# Tuning a minibinder against a mycobacterial GTP cyclohydrolase 1 type 2 homolog

The target is a GTP cyclohydrolase 1 type 2 homolog from Mycobacterium, possibly a single domain of it. Its site consists of a strand with an accessible backbone edge, flanked by helices and loops.

Target sequence: MSVRLADVIEVLDQAYPPRLAESWDSVGLVCGDPADVVDSVTVAVDATAAVVDEVPEGGLLLAHHPLLLRGVDTVAASTPKGALVHRLIRSGRSLFTAHTNADSASPGSPTRWRRRWV

Starting minibinder, 91 residues: GDDESVEIYIGRPYPDDGRRAPAIIIRMIGSPHDDEDEREIILEEAVLILRELARLAGLDPAERDAAIERFRRKAREINARRFLRYLEARQ

In silico complex, binder last:
């Protein structure tokens, strides 16, 4: 079978509807072409340079924290975030964010993801 | 073992060409500074994707559930090791 980025996005949007995100948040597809075939999905908390390097070329990175939360004035490769965007695009990698919408949509069991500090 | 990632393949290798088969890899990568609650969230994200892609690929339900359980167990082992190292660093 052949999985497209759009297929994975559909799964994510159904589970973590964008409308559940906080008003200040930035969720969804950050870069990548929904028509592209995806042969891997890597999940991580942050889209750091080290994490991006671990993603197979052509793969999707699903990050919990947004890379470009407040946006950017530039994506020039001379800037830290621009370098990451260039690295992703040049290698056919895509990046998707599921942040406060994922927090909100997570199963309601307090024992799953909410901890009592002891 | 400081394995920072967990992965699983959906699909089969085709031995004819010796290269990877048409499969999809589901991976979870941890970082030393990840919050424990956030690691659980991304684990559930990975499981969601794995379950749905296994369904689309027609993977036998018992085989799918076993793969999910292996993935969860491995991810939780990595989280536990990282948490212990975190406590040791703080005293």
């Amino acid at each position: 079978m052949s999985v497209r980025l759009a297929d994975v996005i559909e799964v994510l949007d159904q589970a973590y509807p964008p409308r559940l995100a906080e008003s200040w948040d930035s969720v969804g597809l950050v870069c990548g072409d929904p028509a592209d075939v995806v042969d891997s999905v890597t999940v991580a908390v942050d889209a750091t340079a080290a994490v991006v390097d671990e993603v197979p070329e052509g793969g999707l990175l699903l990050a919990h924290h947004p890379l470009l939360l407040r946006g950017v004035d530039t994506v020039a490769a001379s800037t830290p975030k621009g370098a990451l965007v260039h690295r992703l695009i040049r290698s056919g990698r895509s990046l998707f964010t599921a942040h406060t919408n994922a927090d909100s949509a997570s199963p309601g069991s307090p024992t799953r993801w909410r901890r009592r500090w002891v | 073992g400081d394995d920072e990632s967990v992965e699983i393949y959906i699909g089969r290798p085709y031995p004819d060409d010796g290269r990877r088969a048409p499969a999809i890899i589901i991976r979870m990568i941890g970082s030393p500074h990840d919050d424990e609650d956030e690691r659980e969230i991304i684990l559930e994200e990975a499981v969601l994707i794995l379950r749905e892609l296994a369904r689309l690929a027609g993977l036998d339900p018992a085989e799918r559930d076993a793969a999910i359980e292996r993935f969860r167990r491995k991810a939780r082992e990595i989280n536990a090791r990282r948490f212990l190292r975190y406590l040791e660093a703080r005293q």

The binder's second strand pairs with the target through backbone hydrogen bonds to target D39, V41 and V43. Its first helix lies alongside, running from target H64 and H65 past Y16 toward the target's N-terminus.

All structures and effects described here are computed, with no experimental confirmation. Each step applies one or more binder mutations to the incumbent, the best design so far.

## The paired strand and the start of the helix

The first step is I29V. Binder I29 rests against target T42 and E54, and its backbone bonds to target V43. The predicted direction for binding is flat, so the incumbent stays. Valine keeps all these contacts, suggesting that isoleucine's extra carbon adds little.

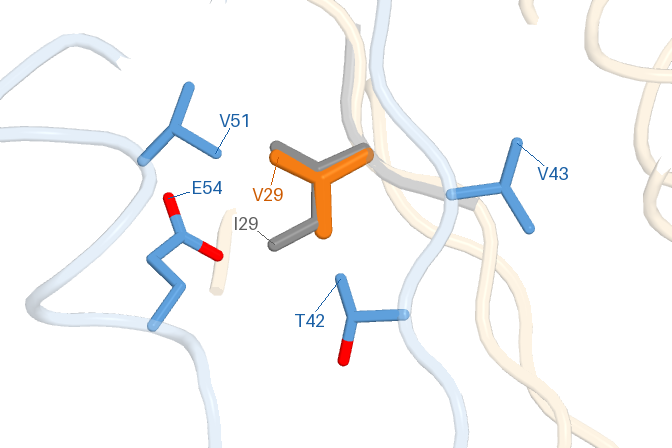
I29V beside target T42, V43, V51 and E54, with the old side chain gray, the new one orange and target residues blue. Here and below, any dashes link polar atoms that lie close in one sampled model; the description keeps to bonds found in a majority of the models.

Next comes E36N/E44G, in the helix. Binder E36 has no lasting target contact, and E44 only grazes target Y16. Variant versus incumbent: they are predicted to bind about the same, and neither mutation is kept. N36 stays free and G44 still grazes Y16, so both positions seem peripheral. Elsewhere, binder R27 loses its hydrogen bond to target T42.

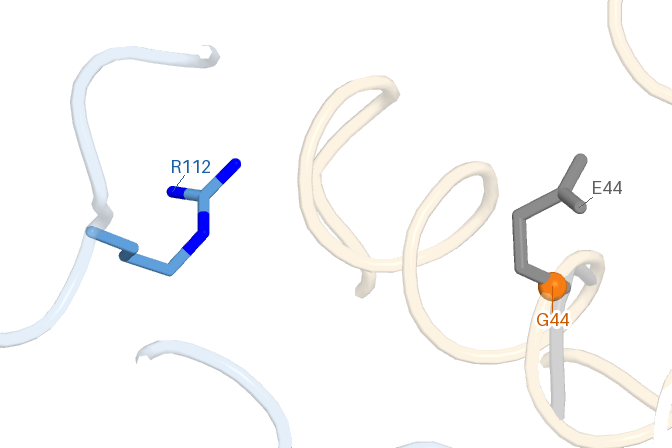
E44G, shown with target R112.

I29L returns to the isoleucine lying against target T42 and E54. This mutation seems not to matter for predicted binding and is dropped. Leucine also reaches target V51, and binder M28 meets target V43, a reminder that added contacts need not improve a design.

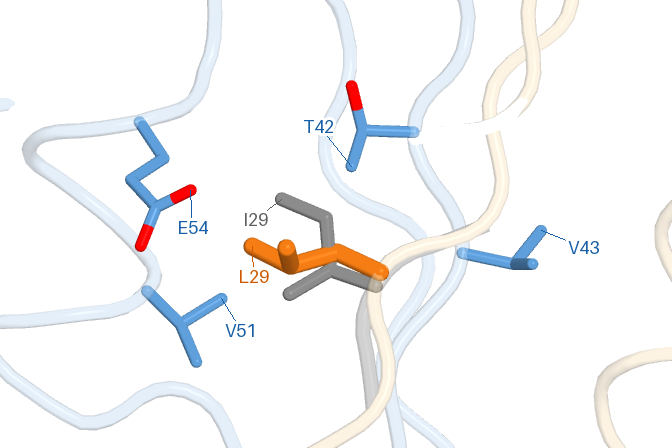
I29L among target T42, V43, V51 and E54.

I24H/R39E changes an isoleucine touching target V3, D39 and S40, and an arginine skimming target V45. In the modelled complex, the variant binds about as favorably as the incumbent, which stays. H24 retains only V3, while E39 still skims V45. Binder I29 gains target V51, but binder I26 leaves target V41 and the bond from binder R27 to target T42 disappears. The strand apparently tolerates some rearranged side-chain contacts.

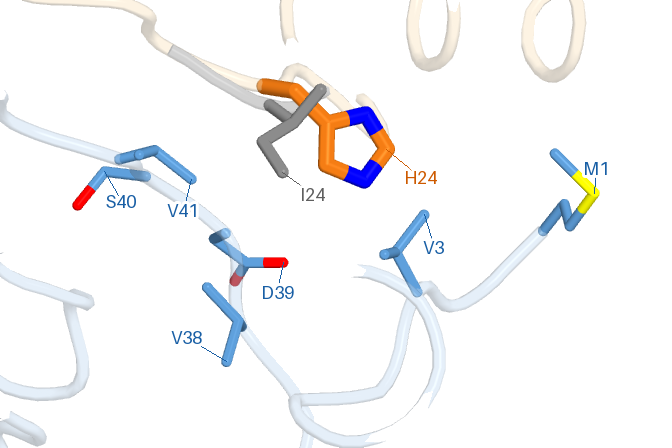
I24H near target V3, V38, D39 and S40.

## The helix face and its borders

D37V replaces an aspartate that just brushes target R115. Built into the incumbent, it leaves predicted binding about level and is not retained. Valine settles against target W113, while binder R27 again loses its bond to target T42. The new contact may be too peripheral to count.

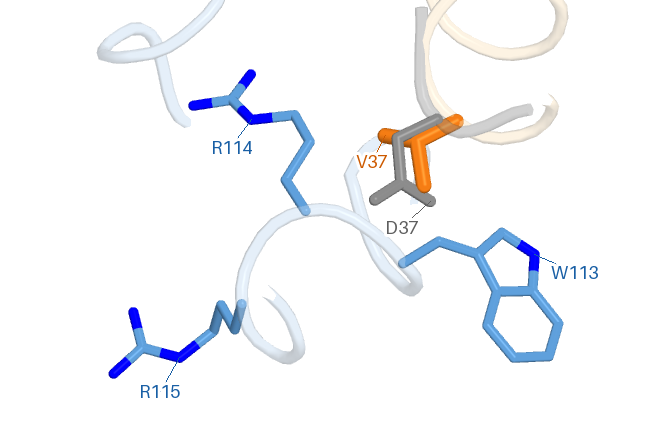
D37V beside target W113, R114 and R115.

E45M replaces a glutamate that leans on target Y16. The predicted direction for binding is upward, and this variant becomes the incumbent. Methionine keeps Y16 and also reaches target V43, L62, H64 and A98. These residues line a largely nonpolar pocket, which probably suits a flexible, uncharged chain better than a carboxylate that must shed water to enter.

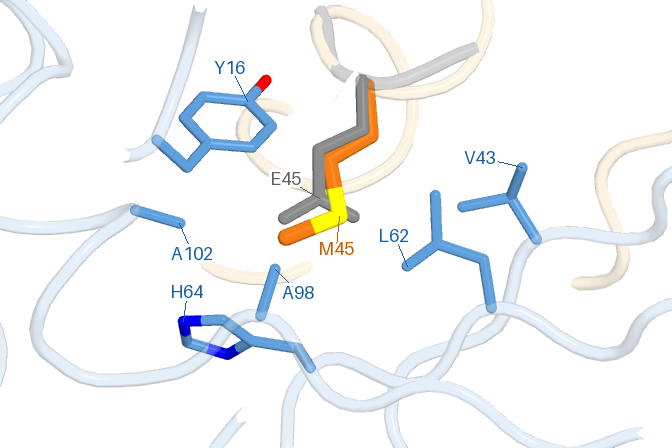
E45M with target Y16, V43, L62, H64 and A98.

D37N alters an aspartate that has no stable target partner in this incumbent. Set side by side, the two designs are expected to bind about equally, so D37 stays. Asparagine grazes target R112, and binder P22 meets target M1. As with valine, removing the charge here appears unimportant.

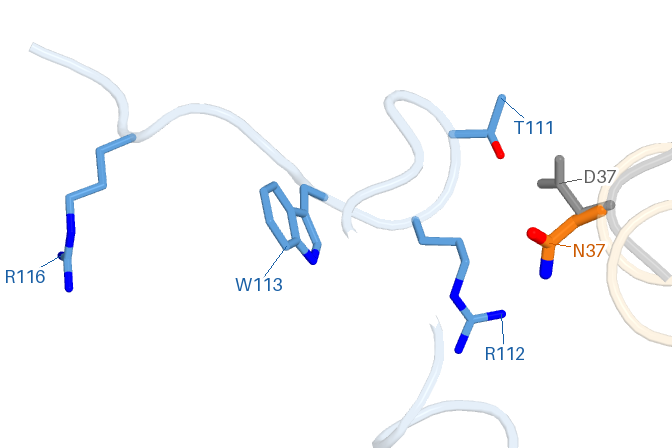
D37N near target T111, R112, W113 and R116.

## The strand's end and the far turns of the helix

I29V/A57L combines a shorter side chain beside target T42 and E54 with a larger one in place of an alanine that currently makes no steady contact. The pair seems to help predicted binding, and both mutations join E45M in the incumbent.

Binder V29 keeps the old contacts, while L57 reaches target V3. Elsewhere, binder L53 meets target V8, binder I41 meets target R112, and binder R27 forms a salt bridge with target E54. Since I29V alone was neutral earlier, added nonpolar packing from A57L is the likelier cause, although that mutation is not tested alone.

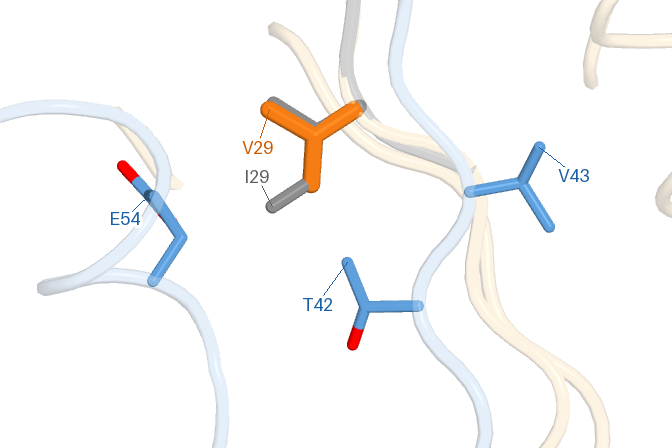
I29V beside target T42, V43 and E54.

L48T shortens a leucine that covers target V11, A15 and Y16. In the model, the variant binds about as well as the incumbent and is set aside. Threonine only brushes A15 and Y16, and binder I41 and L53 lose touch with target R112 and V3, respectively. The contacts do not explain why these losses cost so little.

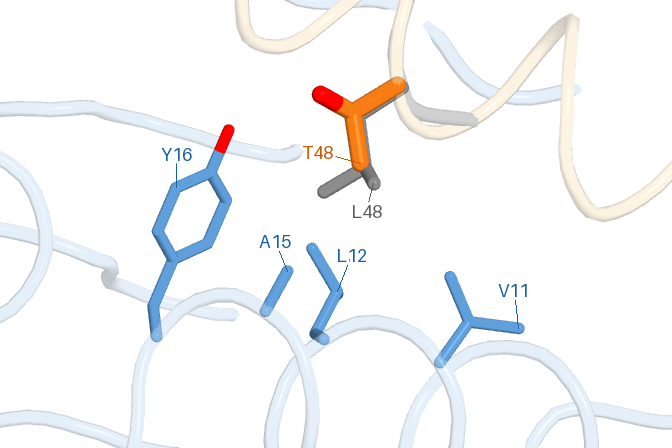
L48T facing target V11, L12, A15 and Y16.

E52L/L56V changes a glutamate resting on target V11 and a leucine in marginal contact with target M1 and D7. Introduced into the incumbent, the pair is predicted to loosen binding and is discarded. Binder L52 touches target V8 and V11, V56 touches target M1 and V3, and M28 gains target V43.

However, binder M45 loses target V43, I26 loses target V41, and R27 loses its bond to target T42. The local gains may disturb the fit elsewhere, but neither mutation can be singled out.

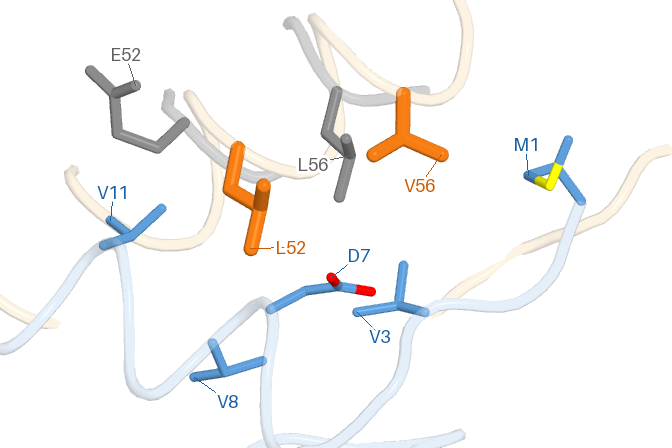
E52L/L56V with target M1, V3, D7, V8 and V11.

## Where helix and strand meet the target's sheet

I42W/A46L enlarges two helix residues. Binder I42 lies over target V43, A44 and V45, and A46 also touches target V43. Predicted binding heads sharply downward, and the incumbent stays.

Both new residues keep those partners, and W42 adds target H64, but the binder shifts position. Binder M45 gains a backbone hydrogen bond to target Y16, and binder D34 moves away from the like charge of target D46. Meanwhile, binder I24 loses target S40 and R27 its bond to target T42. The combined bulk probably exceeds the room over the target strand.

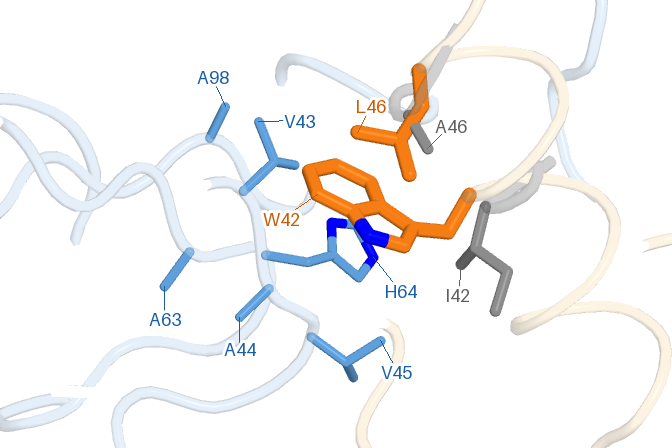
I42W/A46L near target V43, A44, V45 and H64, with the old binder laid onto the new pose.

Y9T/I25P changes a tyrosine with no regular target contact and an isoleucine whose backbone bonds to target D39 and V41. Against the incumbent, predicted binding is about even, and neither mutation is kept. T9 remains unengaged. Proline, which lacks an amide hydrogen, loses the D39 bond but keeps V41 and touches target S40. Binder I24 and I26 also shed contacts, so this end of the pairing seems forgiving.

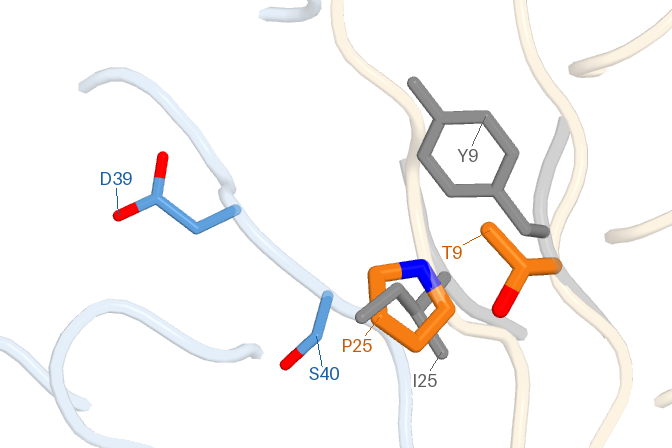
Y9T/I25P, shown with target D39 and S40.

## The flanking helix, mid-strand and loop

S5V/L48Y alters a serine with no steady partner and the leucine over target V11, A15 and Y16. The pair appears to make no difference to predicted binding and is dropped. Binder V5 grazes target E54. Y48 touches target V11 and A15 and hydrogen-bonds to the V11 backbone, but gives up Y16. Binder I41 and L53 lose target R112 and V3, so gains and losses may cancel.

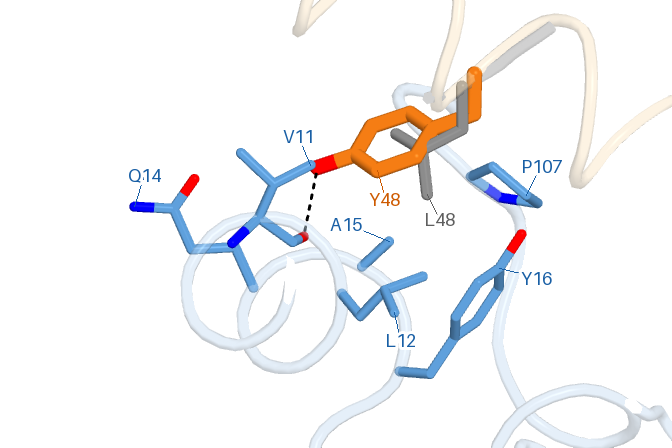
L48Y with target V11, Q14, A15, Y16 and P107.

R27V/I49Y changes both strand and helix. Binder R27 bonds through its backbone to target V41 and V43, touches target P56, hydrogen-bonds to target T42 and the E54 backbone, and forms the E54 salt bridge. Binder I49 sits against target L12 and V41. In the modelled complex, the variant binds far less favorably than the incumbent and is rejected.

V27 keeps only its T42 packing and V43 backbone bond, while Y49 trades L12 for target V8. Binder I24, I26 and M45 lose target V38, V41 and A98, respectively. The missing polar network, crowding by tyrosine, or both could be responsible.

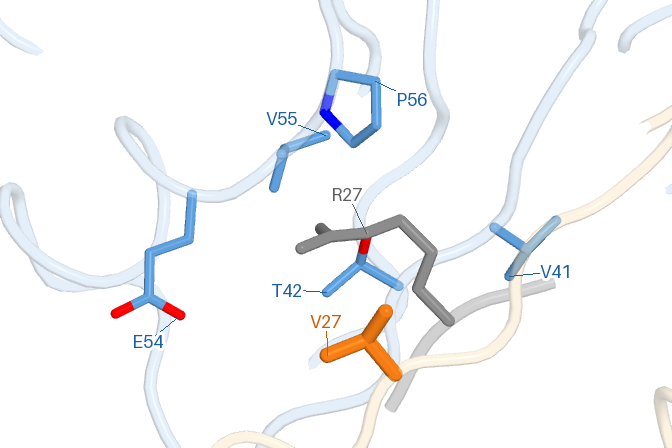
R27V beside target V41, T42, E54 and P56.

L48Y alone now replaces the leucine touching target V11, A15 and Y16. Placed in the incumbent, it preserves predicted binding and is not adopted. Tyrosine makes the same exchanges as before, and binder E38 gains a hydrogen bond to target H64. With leucine, threonine and tyrosine faring alike, this position seems permissive.

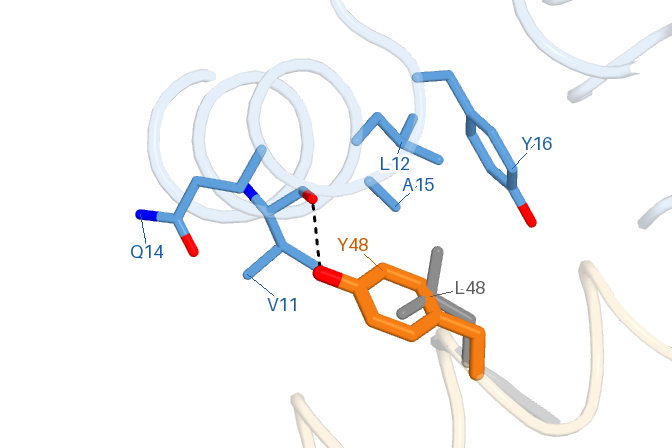
L48Y facing target V11, L12, Q14, A15 and Y16.

P22R/E44D changes a loop proline against target M1 and the glutamate grazing target Y16. Predicted binding shows no clear movement, so the incumbent stands. Binder R22 forms a salt bridge with target D39, and D44 still grazes Y16. Binder I26 loses target V41, while R27 loses target P56 and its T42 hydrogen bond. Those losses, or competition from water, may offset the new bridge.

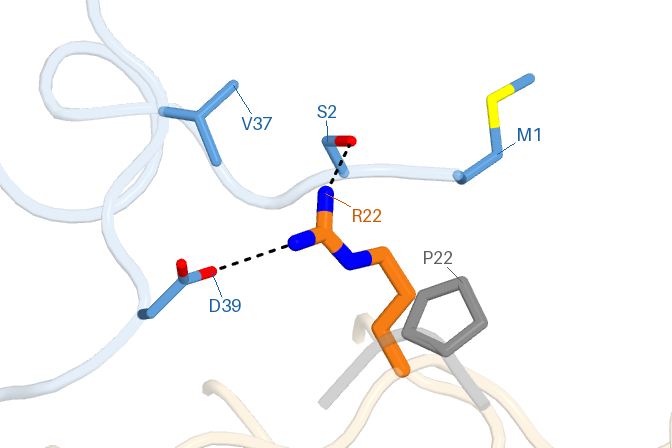
P22R near target M1, S2, V37 and D39.

## The whole interface

The best design is I29V/E45M/A57L. It is predicted to bind far better than the start, and its interface is modelled with confidence.

Final sequence: GDDESVEIYIGRPYPDDGRRAPAIIIRMVGSPHDDEDEREIILEMAVLILRELARLLGLDPAERDAAIERFRRKAREINARRFLRYLEARQ

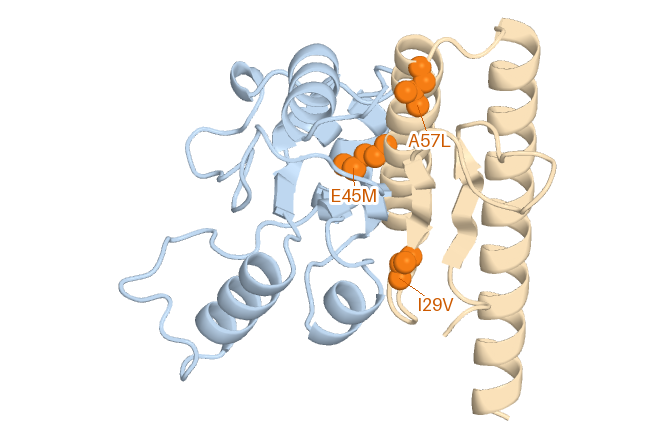
The final complex, with the target pale blue, the binder pale orange and the side chains changed by I29V/E45M/A57L as orange spheres.

The predictions favor a binder strand paired with target V41 and V43, beside a helix that fills nearby nonpolar surfaces. The clearest preference is for methionine over glutamate at binder position 45, in the pocket of target Y16, V43, L62, H64 and A98. Leucine at binder position 57, against target V3, probably helps too. Binder position 29 accepts isoleucine, valine or leucine, while positions 37, 44 and 48 tolerate the changes tried without gain.

The predictions also favor keeping binder R27 opposite target E54, moderate aliphatic side chains at binder positions 42 and 49, a small one at 46, and binder E52 and L56, although this evidence comes from paired mutations. Above all, they argue against adding bulk at both 42 and 46 over the target strand, and against giving up the arginine at 27 while enlarging 49.